# Shaping a minibinder around a tryptophan loop of PPE50

A tryptophan in a short loop between helices marks this site on PPE50, an uncharacterized PPE family protein from *Mycobacterium tuberculosis*. A 94-residue minibinder was mutated against it, trial by trial. Nothing was measured in a laboratory: every structure and outcome was a computed prediction.

Target sequence: MDYAFLPPEINSARMYSGPGPNSMLVAAASWDALAAELASAAENYGSVIARLTGMHWWGPASTSMLAMSAPYVEWLERTAAQTKQTATQARAAAAAFEQAHAMTVPPALVTGIRGAIVVETASASNTAGTPP

Starting binder: GTRTVIIIDEYGNGLTDEVDDDEYSDDDIIVTFTDQYGDTDTLEVDDDEDEDERIEIIVRAAIFFALINGYEVIEIIIDDDDDDIQVIVRTRRQ

Structure prediction before any mutation:
């Protein structure tokens, strides 16, 4: 039996049985926590280097150390922002899933699988730089 | 007392000069780092810092100086004996 050609009411059952909006909201909170950790690391590392090279340590090596640290801090900041965007997308997917669910007839009737596909891709996007 | 910061490679060659504080007689710690090309950096730690914080600043600067010059830090030895403070950072080439 090929699920791609099932009647619309069977596709509705798959949407209901997919990841729920609570699972998406838990994932969003986890991504938010990771984003906060990355932003804090960027701030802490950047502050330590800037204070050391600006207040105590001077010379060409100090200048090079500050210059070498800049792309790492920038990477942490970008990764934090991307992680926060992933959390936002997970919340948007949860909201879209709730809207589709509210407009969808019960599983013995009819619905599309569009919400399930969006939830699956958002959950699998792995935009925080952490492998699943 | 005497304060010495020494970064040494795996062959025992030093990467730093001893502290020279004759010009600054107000208890500030001044360390000169010298790389393989003869270029120098200066580390200055104010006498307003407590002893543990001053050591932390020295150790961080020594580690970062070693790293920027392509050395991996293997071991850090702090010898706080009487009036003398010695920080030895053992390194090896990456």
């Amino acid at each position: 039996m090929d699920y791609a050609f099932l009647p619309p009411e069977i596709n509705s059952a798959r949407m209901y049985s997919g990841p729920g909006p609570n699972s998406m909201l838990v994932a969003a909170a986890s991504w938010d926590a990771l984003a906060a950790e990355l932003a804090s690391a960027a701030e802490n590392y950047g502050s330590v280097i800037a204070r050391l090279t600006g207040m105590h340590w001077w010379g060409p090596a100090s200048t090079s150390m500050l210059a070498m640290s800049a792309p790492y801090v920038e990477w942490l900041e970008r990764t934090a922002a991307q992680t926060k965007q992933t959390a936002t997308q997970a919340r948007a997917a949860a909201a879209a899933f709730e809207q589709a669910h509210a407009m969808t007839v019960p599983p013995a009737l009819v619905t599309g699988i569009r919400g399930a596909i969006v939830v699956e891709t958002a959950s699998a996007s792995n935009t925080a730089g952490t492998p699943p | 007392g005497t304060r010495t910061v020494i970064i040494i490679d795996e062959y025992g060659n030093g990467l730093t000069d001893e502290v020279d504080d004759d010009e600054y007689s107000d208890d500030d710690i001044i360390v000169t780092f010298t790389d393989q090309y003869g270029d120098t950096d200066t580390l200055e730690v104010d006498d307003d810092e407590d002893e543990d914080e001053r050591i932390e600043i020295i150790v961080r600067a020594a580690i970062f100086f070693a790293l920027i010059n392509g050395y991996e830090v293997i071991e850090i030895i702090i010898d706080d004996d009487d009036d003398d403070i010695q920080v030895i950072v053992r390194t090896r080439r990456q």

The binder's third strand ran along target His56, Trp57 and Trp58, pairing backbone to backbone through binder positions 42 and 44. Its first helix met Trp57 and the neighboring target helices, including Val48, Ile49, Leu52 and Met65. Mutations always refer to the binder. Each trial was made from and compared with the best design so far, called the reference, and its mutations were carried forward only where stated.

## The pairing strand and the helix face

Trial 1 combined Leu43→Tyr, Glu44→Ser and Phe65→Ile, and was predicted to be very harmful. Binder Leu43 on the strand and Phe65 on the helix had both rested against target Trp57, while binder Glu44 lay against target Trp58. The mutant could not be placed reliably. Reshaping the surroundings of both tryptophans may have spoiled the fit.

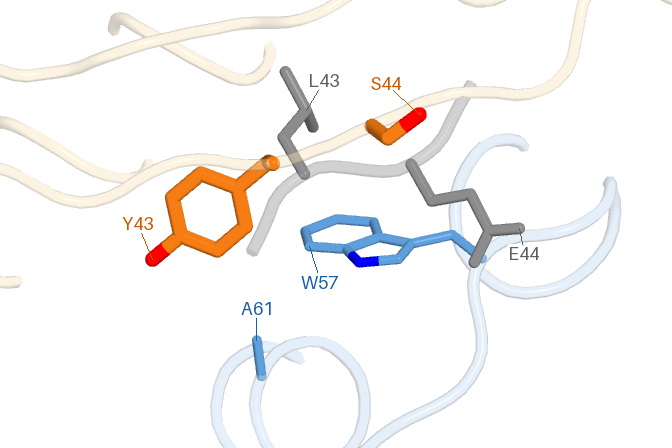
Leu43→Tyr and Glu44→Ser, with the old binder overlaid on the new pose, old side chains in gray, new ones in orange, and target Trp57 and Ala61 in blue. Dashes in these pictures mark polar contacts in a single prediction; the text follows the consensus of the predictions, so the two can differ.

In trial 2, Glu49→Thr, Phe64→Lys and Ile68→Tyr gave a far poorer predicted binder. Binder Glu49 had only grazed the site, but Phe64 had covered target Ile49, Leu52, Trp57 and Met65, with binder Ile68 nearby. No dependable arrangement emerged; putting a charge on this oily patch was one plausible cause.

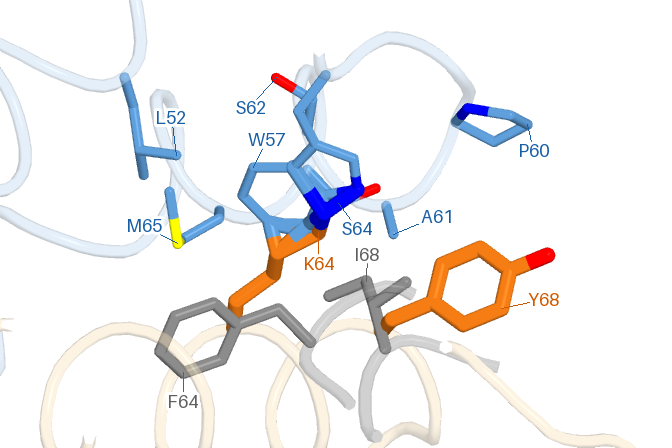
Phe64→Lys and Ile68→Tyr, with target Leu52, Trp57, Ala61 and Met65.

Trial 3 made Ile30→Tyr, Asp41→Tyr and Leu43→Ile, together predicted to be harmful. Binder Asp41 had hydrogen-bonded to target Trp57 and the backbone of target Ala61 and Ser62. A small carboxylate suits the exposed amides at the start of a helix, and tyrosine probably could not substitute, although the new pose was too uncertain to tell.

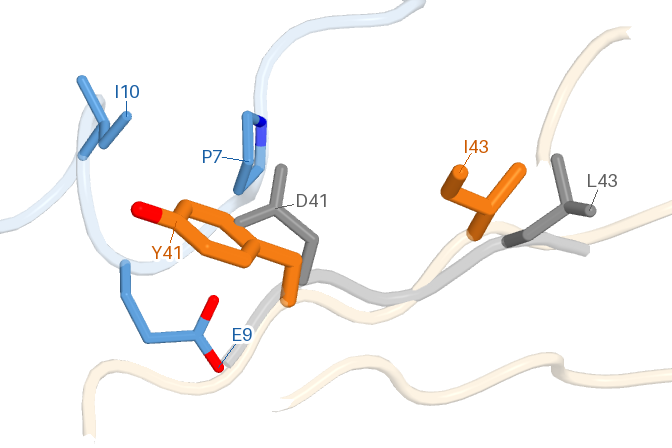
Asp41→Tyr and Leu43→Ile, the old binder overlaid on the new pose, with target Pro7, Glu9 and Ile10.

Ile57→Leu, Arg60→Trp and Phe64→Val made trial 4 a poorer predicted binder. These helix positions had touched target His56, Val48 and the patch around Trp57, respectively. Valine may have been too short or tryptophan too bulky, but there was no trustworthy complex in which to check.

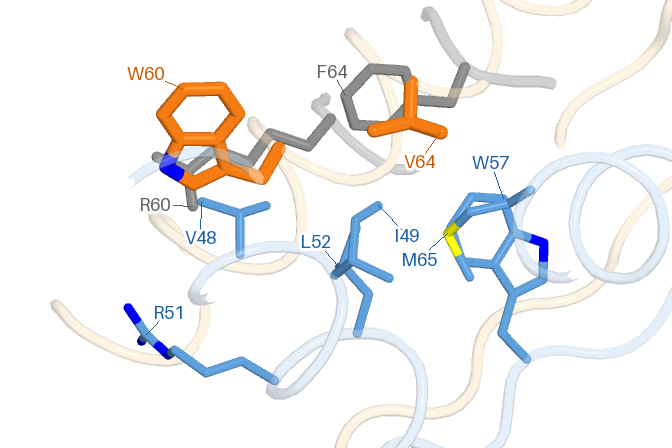
Phe64→Val and Arg60→Trp, with target Val48, Leu52, Trp57 and Met65.

Trial 5 introduced Glu44→Arg, Phe64→Leu and Ile68→Val, which were predicted to be helpful and entered the reference. Binder Arg44 kept the backbone bonding to target His56 and the contact with Trp58. On the helix, Leu64 met target Trp57 and Met65, and binder Val68 met target Ala61 and Met65. The smaller side chains reached less of the target but may have seated more comfortably; the arginine could also have contributed.

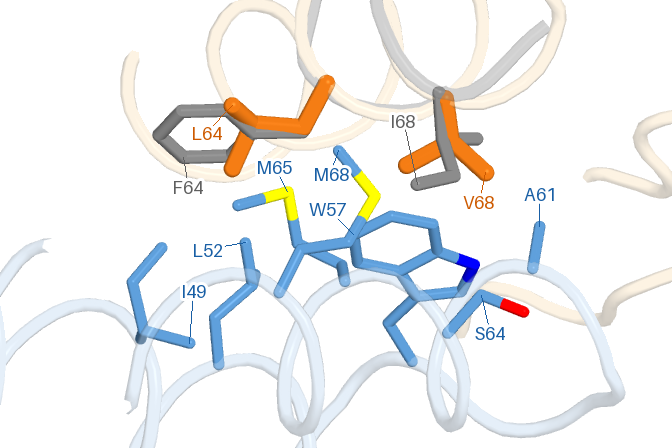
Phe64→Leu and Ile68→Val, with target Ile49, Leu52, Trp57, Ala61 and Met65.

With Thr42→Ile, Asp46→Ser and Arg60→Asn, trial 6 was a better predicted binder and became the reference. Binder Ile42, a residue well suited to strands, preserved the backbone pairing with target Trp58, while position 46 stayed off the interface. Binder Asn60 only brushed target Val48 and Leu52, and binder Glu49 gained a salt bridge to target Arg51. Removing the binder's arginine may have eased the approach to that positive charge.

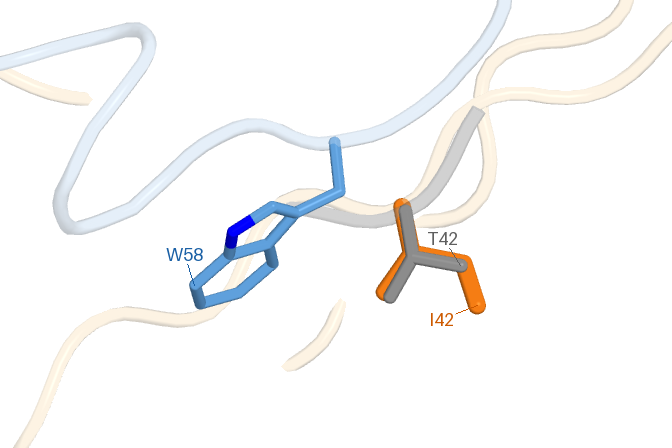
Thr42→Ile beside target Trp58.

## The rim of the interface and the scaffold behind it

Trial 7 tested Asp39→Val, Arg44→Asn and Ile57→Thr, a set predicted to be harmful. Binder Val39 settled against target Pro60, and binder Asn44 and Thr57 kept their predecessors' partners. Binder Leu67 reached target Met65, while binder Glu49 traded its salt bridge for a hydrogen bond to target His56. That trade, or asparagine's weaker preference for strands, may have outweighed the added packing.

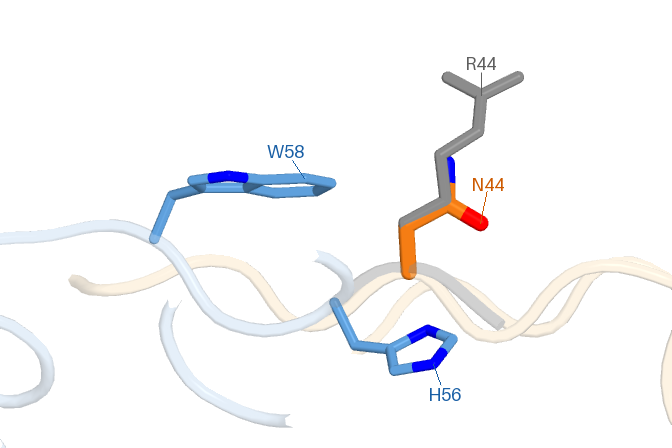
Arg44→Asn beside target His56 and Trp58.

Thr40→Glu, Val45→Ile and Val73→Ala yielded a poorer predicted binder in trial 8. Binder positions 40 and 45 remained marginal and 73 remained out of contact, but other residues shifted. The bridge to target Arg51 disappeared, and binder Ala61 left target Leu52, while binder Ile57, Asn60 and Leu67 gained packing. The helix may have been seated less favorably.

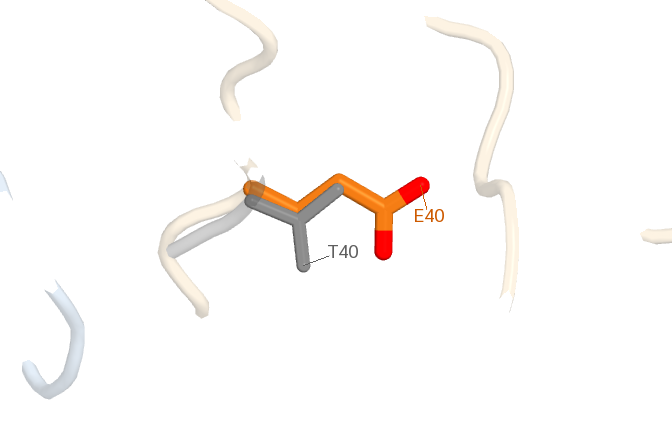
Thr40→Glu, with no target residue near enough to draw.

In trial 9, Asp39→Ile, Arg44→Ala and Ala61→Leu were predicted to be strongly harmful. Binder Arg44 had lain along target Trp58, and binder Ala61 against target Leu52. The mutant found no convincing placement, perhaps because the strand lost a long side chain while the helix gained bulk where there was little room.

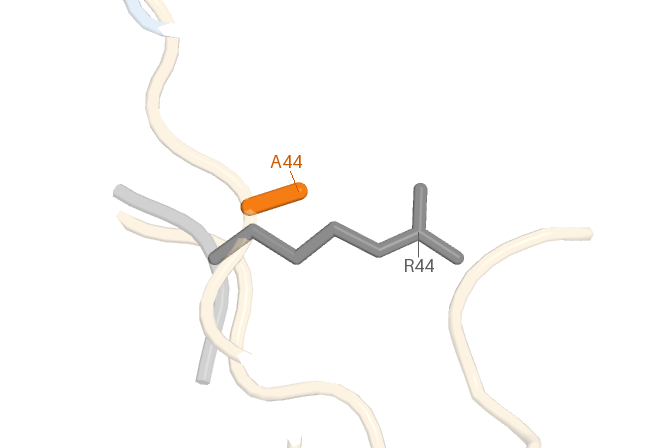
Arg44→Ala, the old binder overlaid on the new pose, with no target residue in range.

Trial 10 brought together Gly14→Pro, Thr40→Glu and Val73→Ala, giving a slightly better predicted binder that became the reference. Binder Glu40 skimmed target Gly59 and Pro60 as threonine had, and the other positions made no lasting contact, so the contacts did not explain the gain. Trial 8 differed only in having Val45→Ile instead of Gly14→Pro, suggesting a cost from that isoleucine, a benefit from proline stiffening a binder loop, or both.

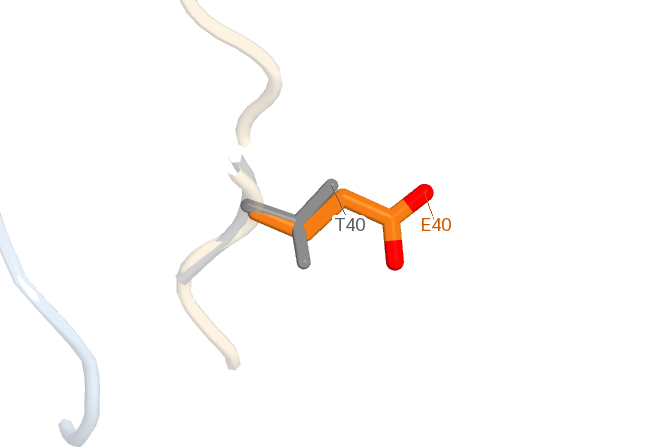
Thr40→Glu, with no target residue close enough to appear.

Ile29→Gln, Phe65→Tyr and Asp84→Glu were predicted to be harmless in trial 11, leaving the reference in place. Only position 65 faced the site, where tyrosine lay against target Trp57 and Ala61 just as phenylalanine had, apparently with room for its hydroxyl. Some peripheral packing was gained, and a salt bridge that the reference now made from binder Glu53 to target Arg51 was lost.

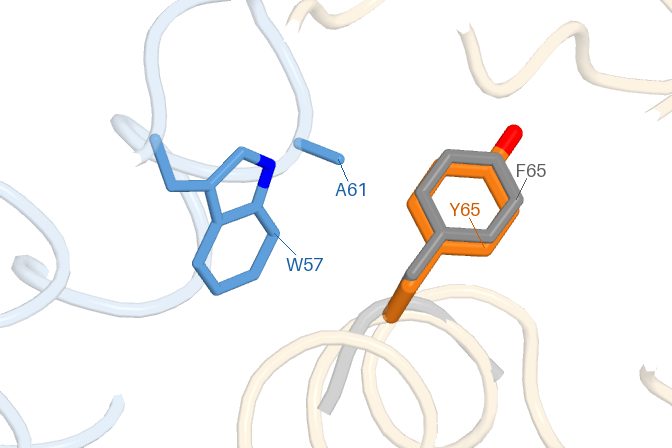
Phe65→Tyr beside target Trp57 and Ala61.

Trial 12 carried Thr2→Arg, Thr16→Ala and Asp84→Glu, which were predicted to be harmless but were not kept. None engaged the target steadily before or after. The bridge from binder Glu53 to target Arg51 again vanished without evident cost, suggesting that it contributed little.

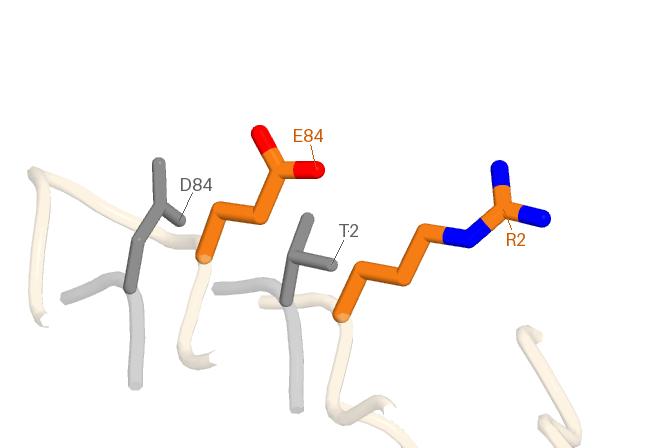
Thr2→Arg and Asp84→Glu, with no target residue nearby.

Ile6→Glu, Glu49→Ile and Phe65→Tyr left trial 13 neither a better nor a poorer predicted binder. Binder position 6 lay off the interface, and loop position 49 still only grazed target His56. Binder Tyr65 again met target Trp57 and Ala61, supporting the idea that either aromatic ring could serve.

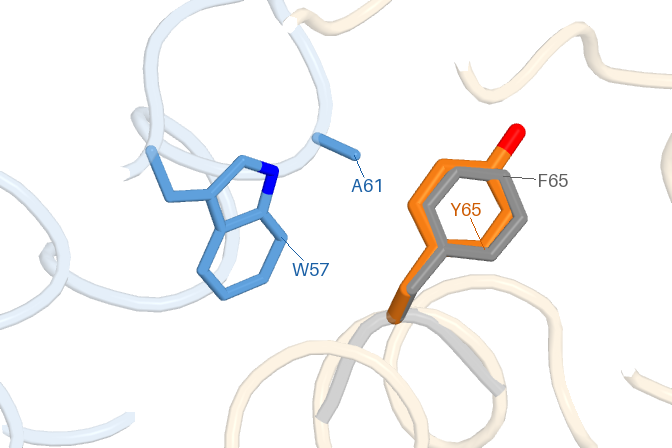
Phe65→Tyr with target Trp57 and Ala61.

## Around the target's loop and its flanking helices

Trial 14 combined Asp41→Tyr, Leu64→Phe and Ala73→Ile, and was a far poorer predicted binder. No reliable pose remained. The starting design had accommodated phenylalanine at 64 and a branched residue at 73, so suspicion fell on the loss of binder Asp41 and its hydrogen bonds, as in trial 3, though neither trial isolated it.

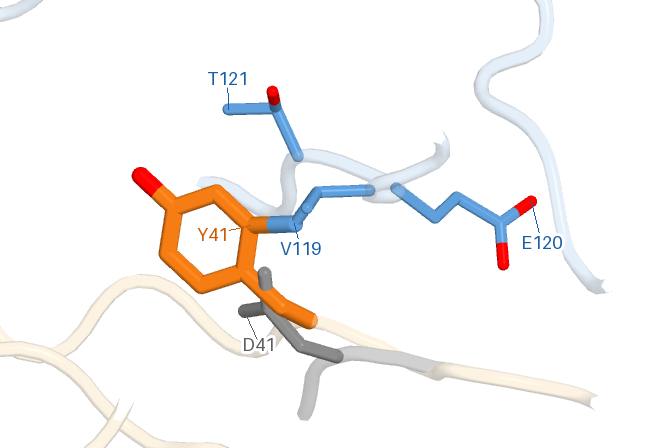
Asp41→Tyr, the old binder overlaid on the new pose, with target Val119, Glu120 and Thr121.

In trial 15, Ile42→Thr, Leu64→His and Val68→Leu were predicted to be harmful. The strand pairing survived, and binder His64 touched target Ile49, Trp57 and Met65, as leucine did in the reference. Binder Leu68 extended its reach to target Trp57, Ser64 and Met68, while binder Ala61 moved from target Leu52 to Trp57. Broader contact was no guarantee of a better fit: polar histidine may have suited the patch poorly, or leucine may have nudged the helix.

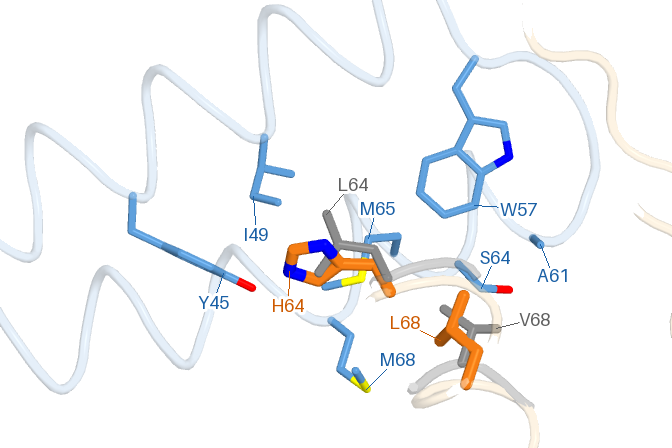
Val68→Leu and Leu64→His, with target Ile49, Trp57, Ser64, Met65 and Met68.

Arg3→Tyr, Glu40→Thr and Asn60→Arg made trial 16 a slightly poorer predicted binder. Contacts at binder positions 3 and 40 did not change. The restored binder Arg60 leaned on target Val48 again, and the salt bridge to target Arg51 was lost. Since that loss had been tolerated before, repulsion between the arginines was another possible explanation.

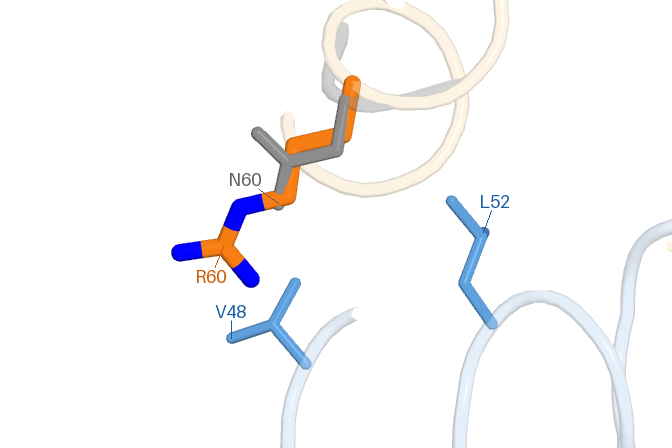
Asn60→Arg beside target Val48 and Leu52.

Trial 17 introduced Ile57→Tyr, Ala61→Ile and Val68→Asp, predicted to be severely harmful. The original side chains had met target His56, Leu52, and the pair Ala61 and Met65, respectively. The new placement was uncertain, but extra bulk and a carboxylate facing a nonpolar surface could each have disrupted this side of the helix.

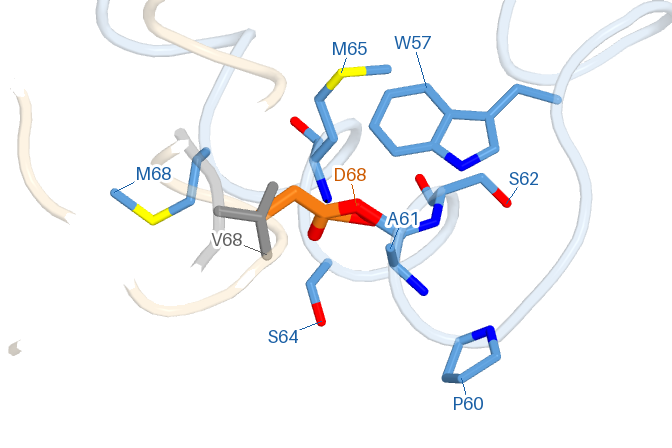
Val68→Asp, with target Trp57, Ala61, Ser64, Met65 and Met68.

With Glu40→Lys, Ile42→Gln and Leu43→Met, trial 18 was a poorer predicted binder. Binder Lys40 stayed peripheral, and Gln42 retained the backbone bond to target Trp58. Binder Met43, however, made only glancing contact with target His56 and Trp57, where leucine had fitted closely. That looser packing was a plausible cause.

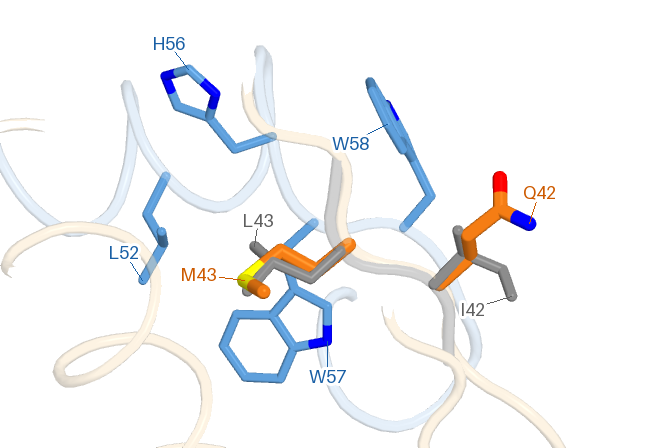
Ile42→Gln and Leu43→Met, with target Leu52, His56, Trp57 and Trp58.

Trial 19 made Asp41→Val, Glu53→Gln and Leu64→Ile, and was predicted to be very harmful. No credible complex emerged. Valine could not supply the side-chain hydrogen bonds of binder Asp41, glutamine lacked the charge to pair with target Arg51, and isoleucine presented a different shape to target Trp57. The aspartate seemed the likeliest culprit, given the other trials that removed it.

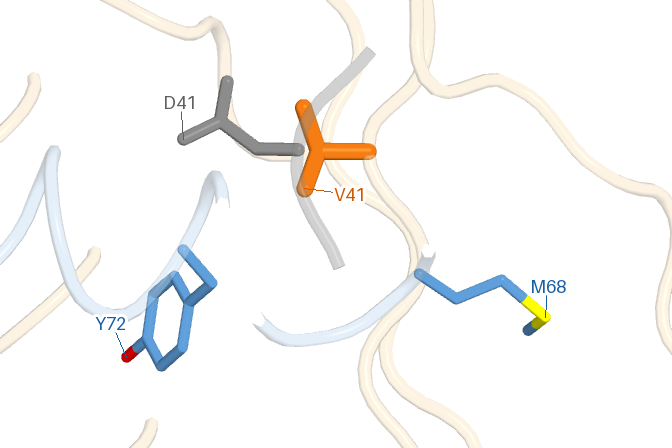
Asp41→Val, the old binder overlaid on the new pose, with target Met68 and Tyr72.

## The interface as a whole

The best design came from trial 10. It carried Gly14→Pro, Thr40→Glu, Thr42→Ile, Glu44→Arg, Asp46→Ser, Arg60→Asn, Phe64→Leu, Ile68→Val and Val73→Ala. It was a far better predicted binder than the start, although confidence in its modelled interface was only moderate.

Final binder: GTRTVIIIDEYGNPLTDEVDDDEYSDDDIIVTFTDQYGDEDILRVSDDEDEDERIEIIVNAAILFALVNGYEAIEIIIDDDDDDIQVIVRTRRQ

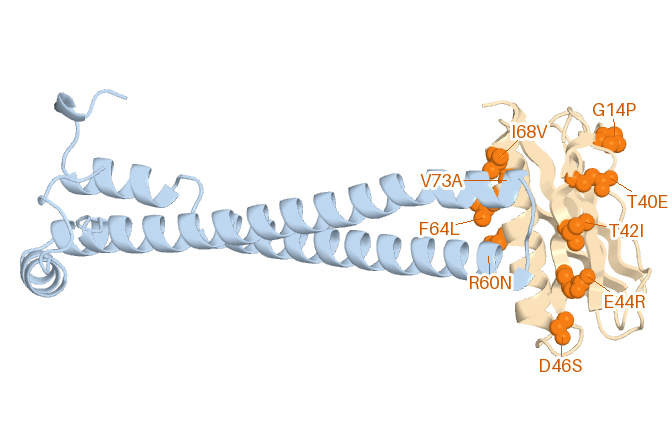
The final complex, with the target in pale blue, the binder in pale orange and side chains that differ from the start as orange spheres.

Because mutations always came in groups, preferences at single positions remained inferences. On the binder's strand, the predictions favored aspartate at 41, bonding to target Trp57 and the start of the following helix, and leucine at 43 against target His56 and Trp57. Binder positions 42 and 44 paired with the target through their backbones and did best with isoleucine and arginine.

On the binder's helix, the predictions favored a nonpolar face of carefully matched sizes: isoleucine at 57, a small alanine at 61, leucine at 64, phenylalanine or tyrosine at 65, and valine at 68, with a neutral asparagine alongside at 60. They disfavored designs that replaced binder Asp41 or Leu43, enlarged binder Ala61, or put polar or charged side chains at binder positions 64 and 68, facing the hydrophobic surface around target Trp57 and Met65.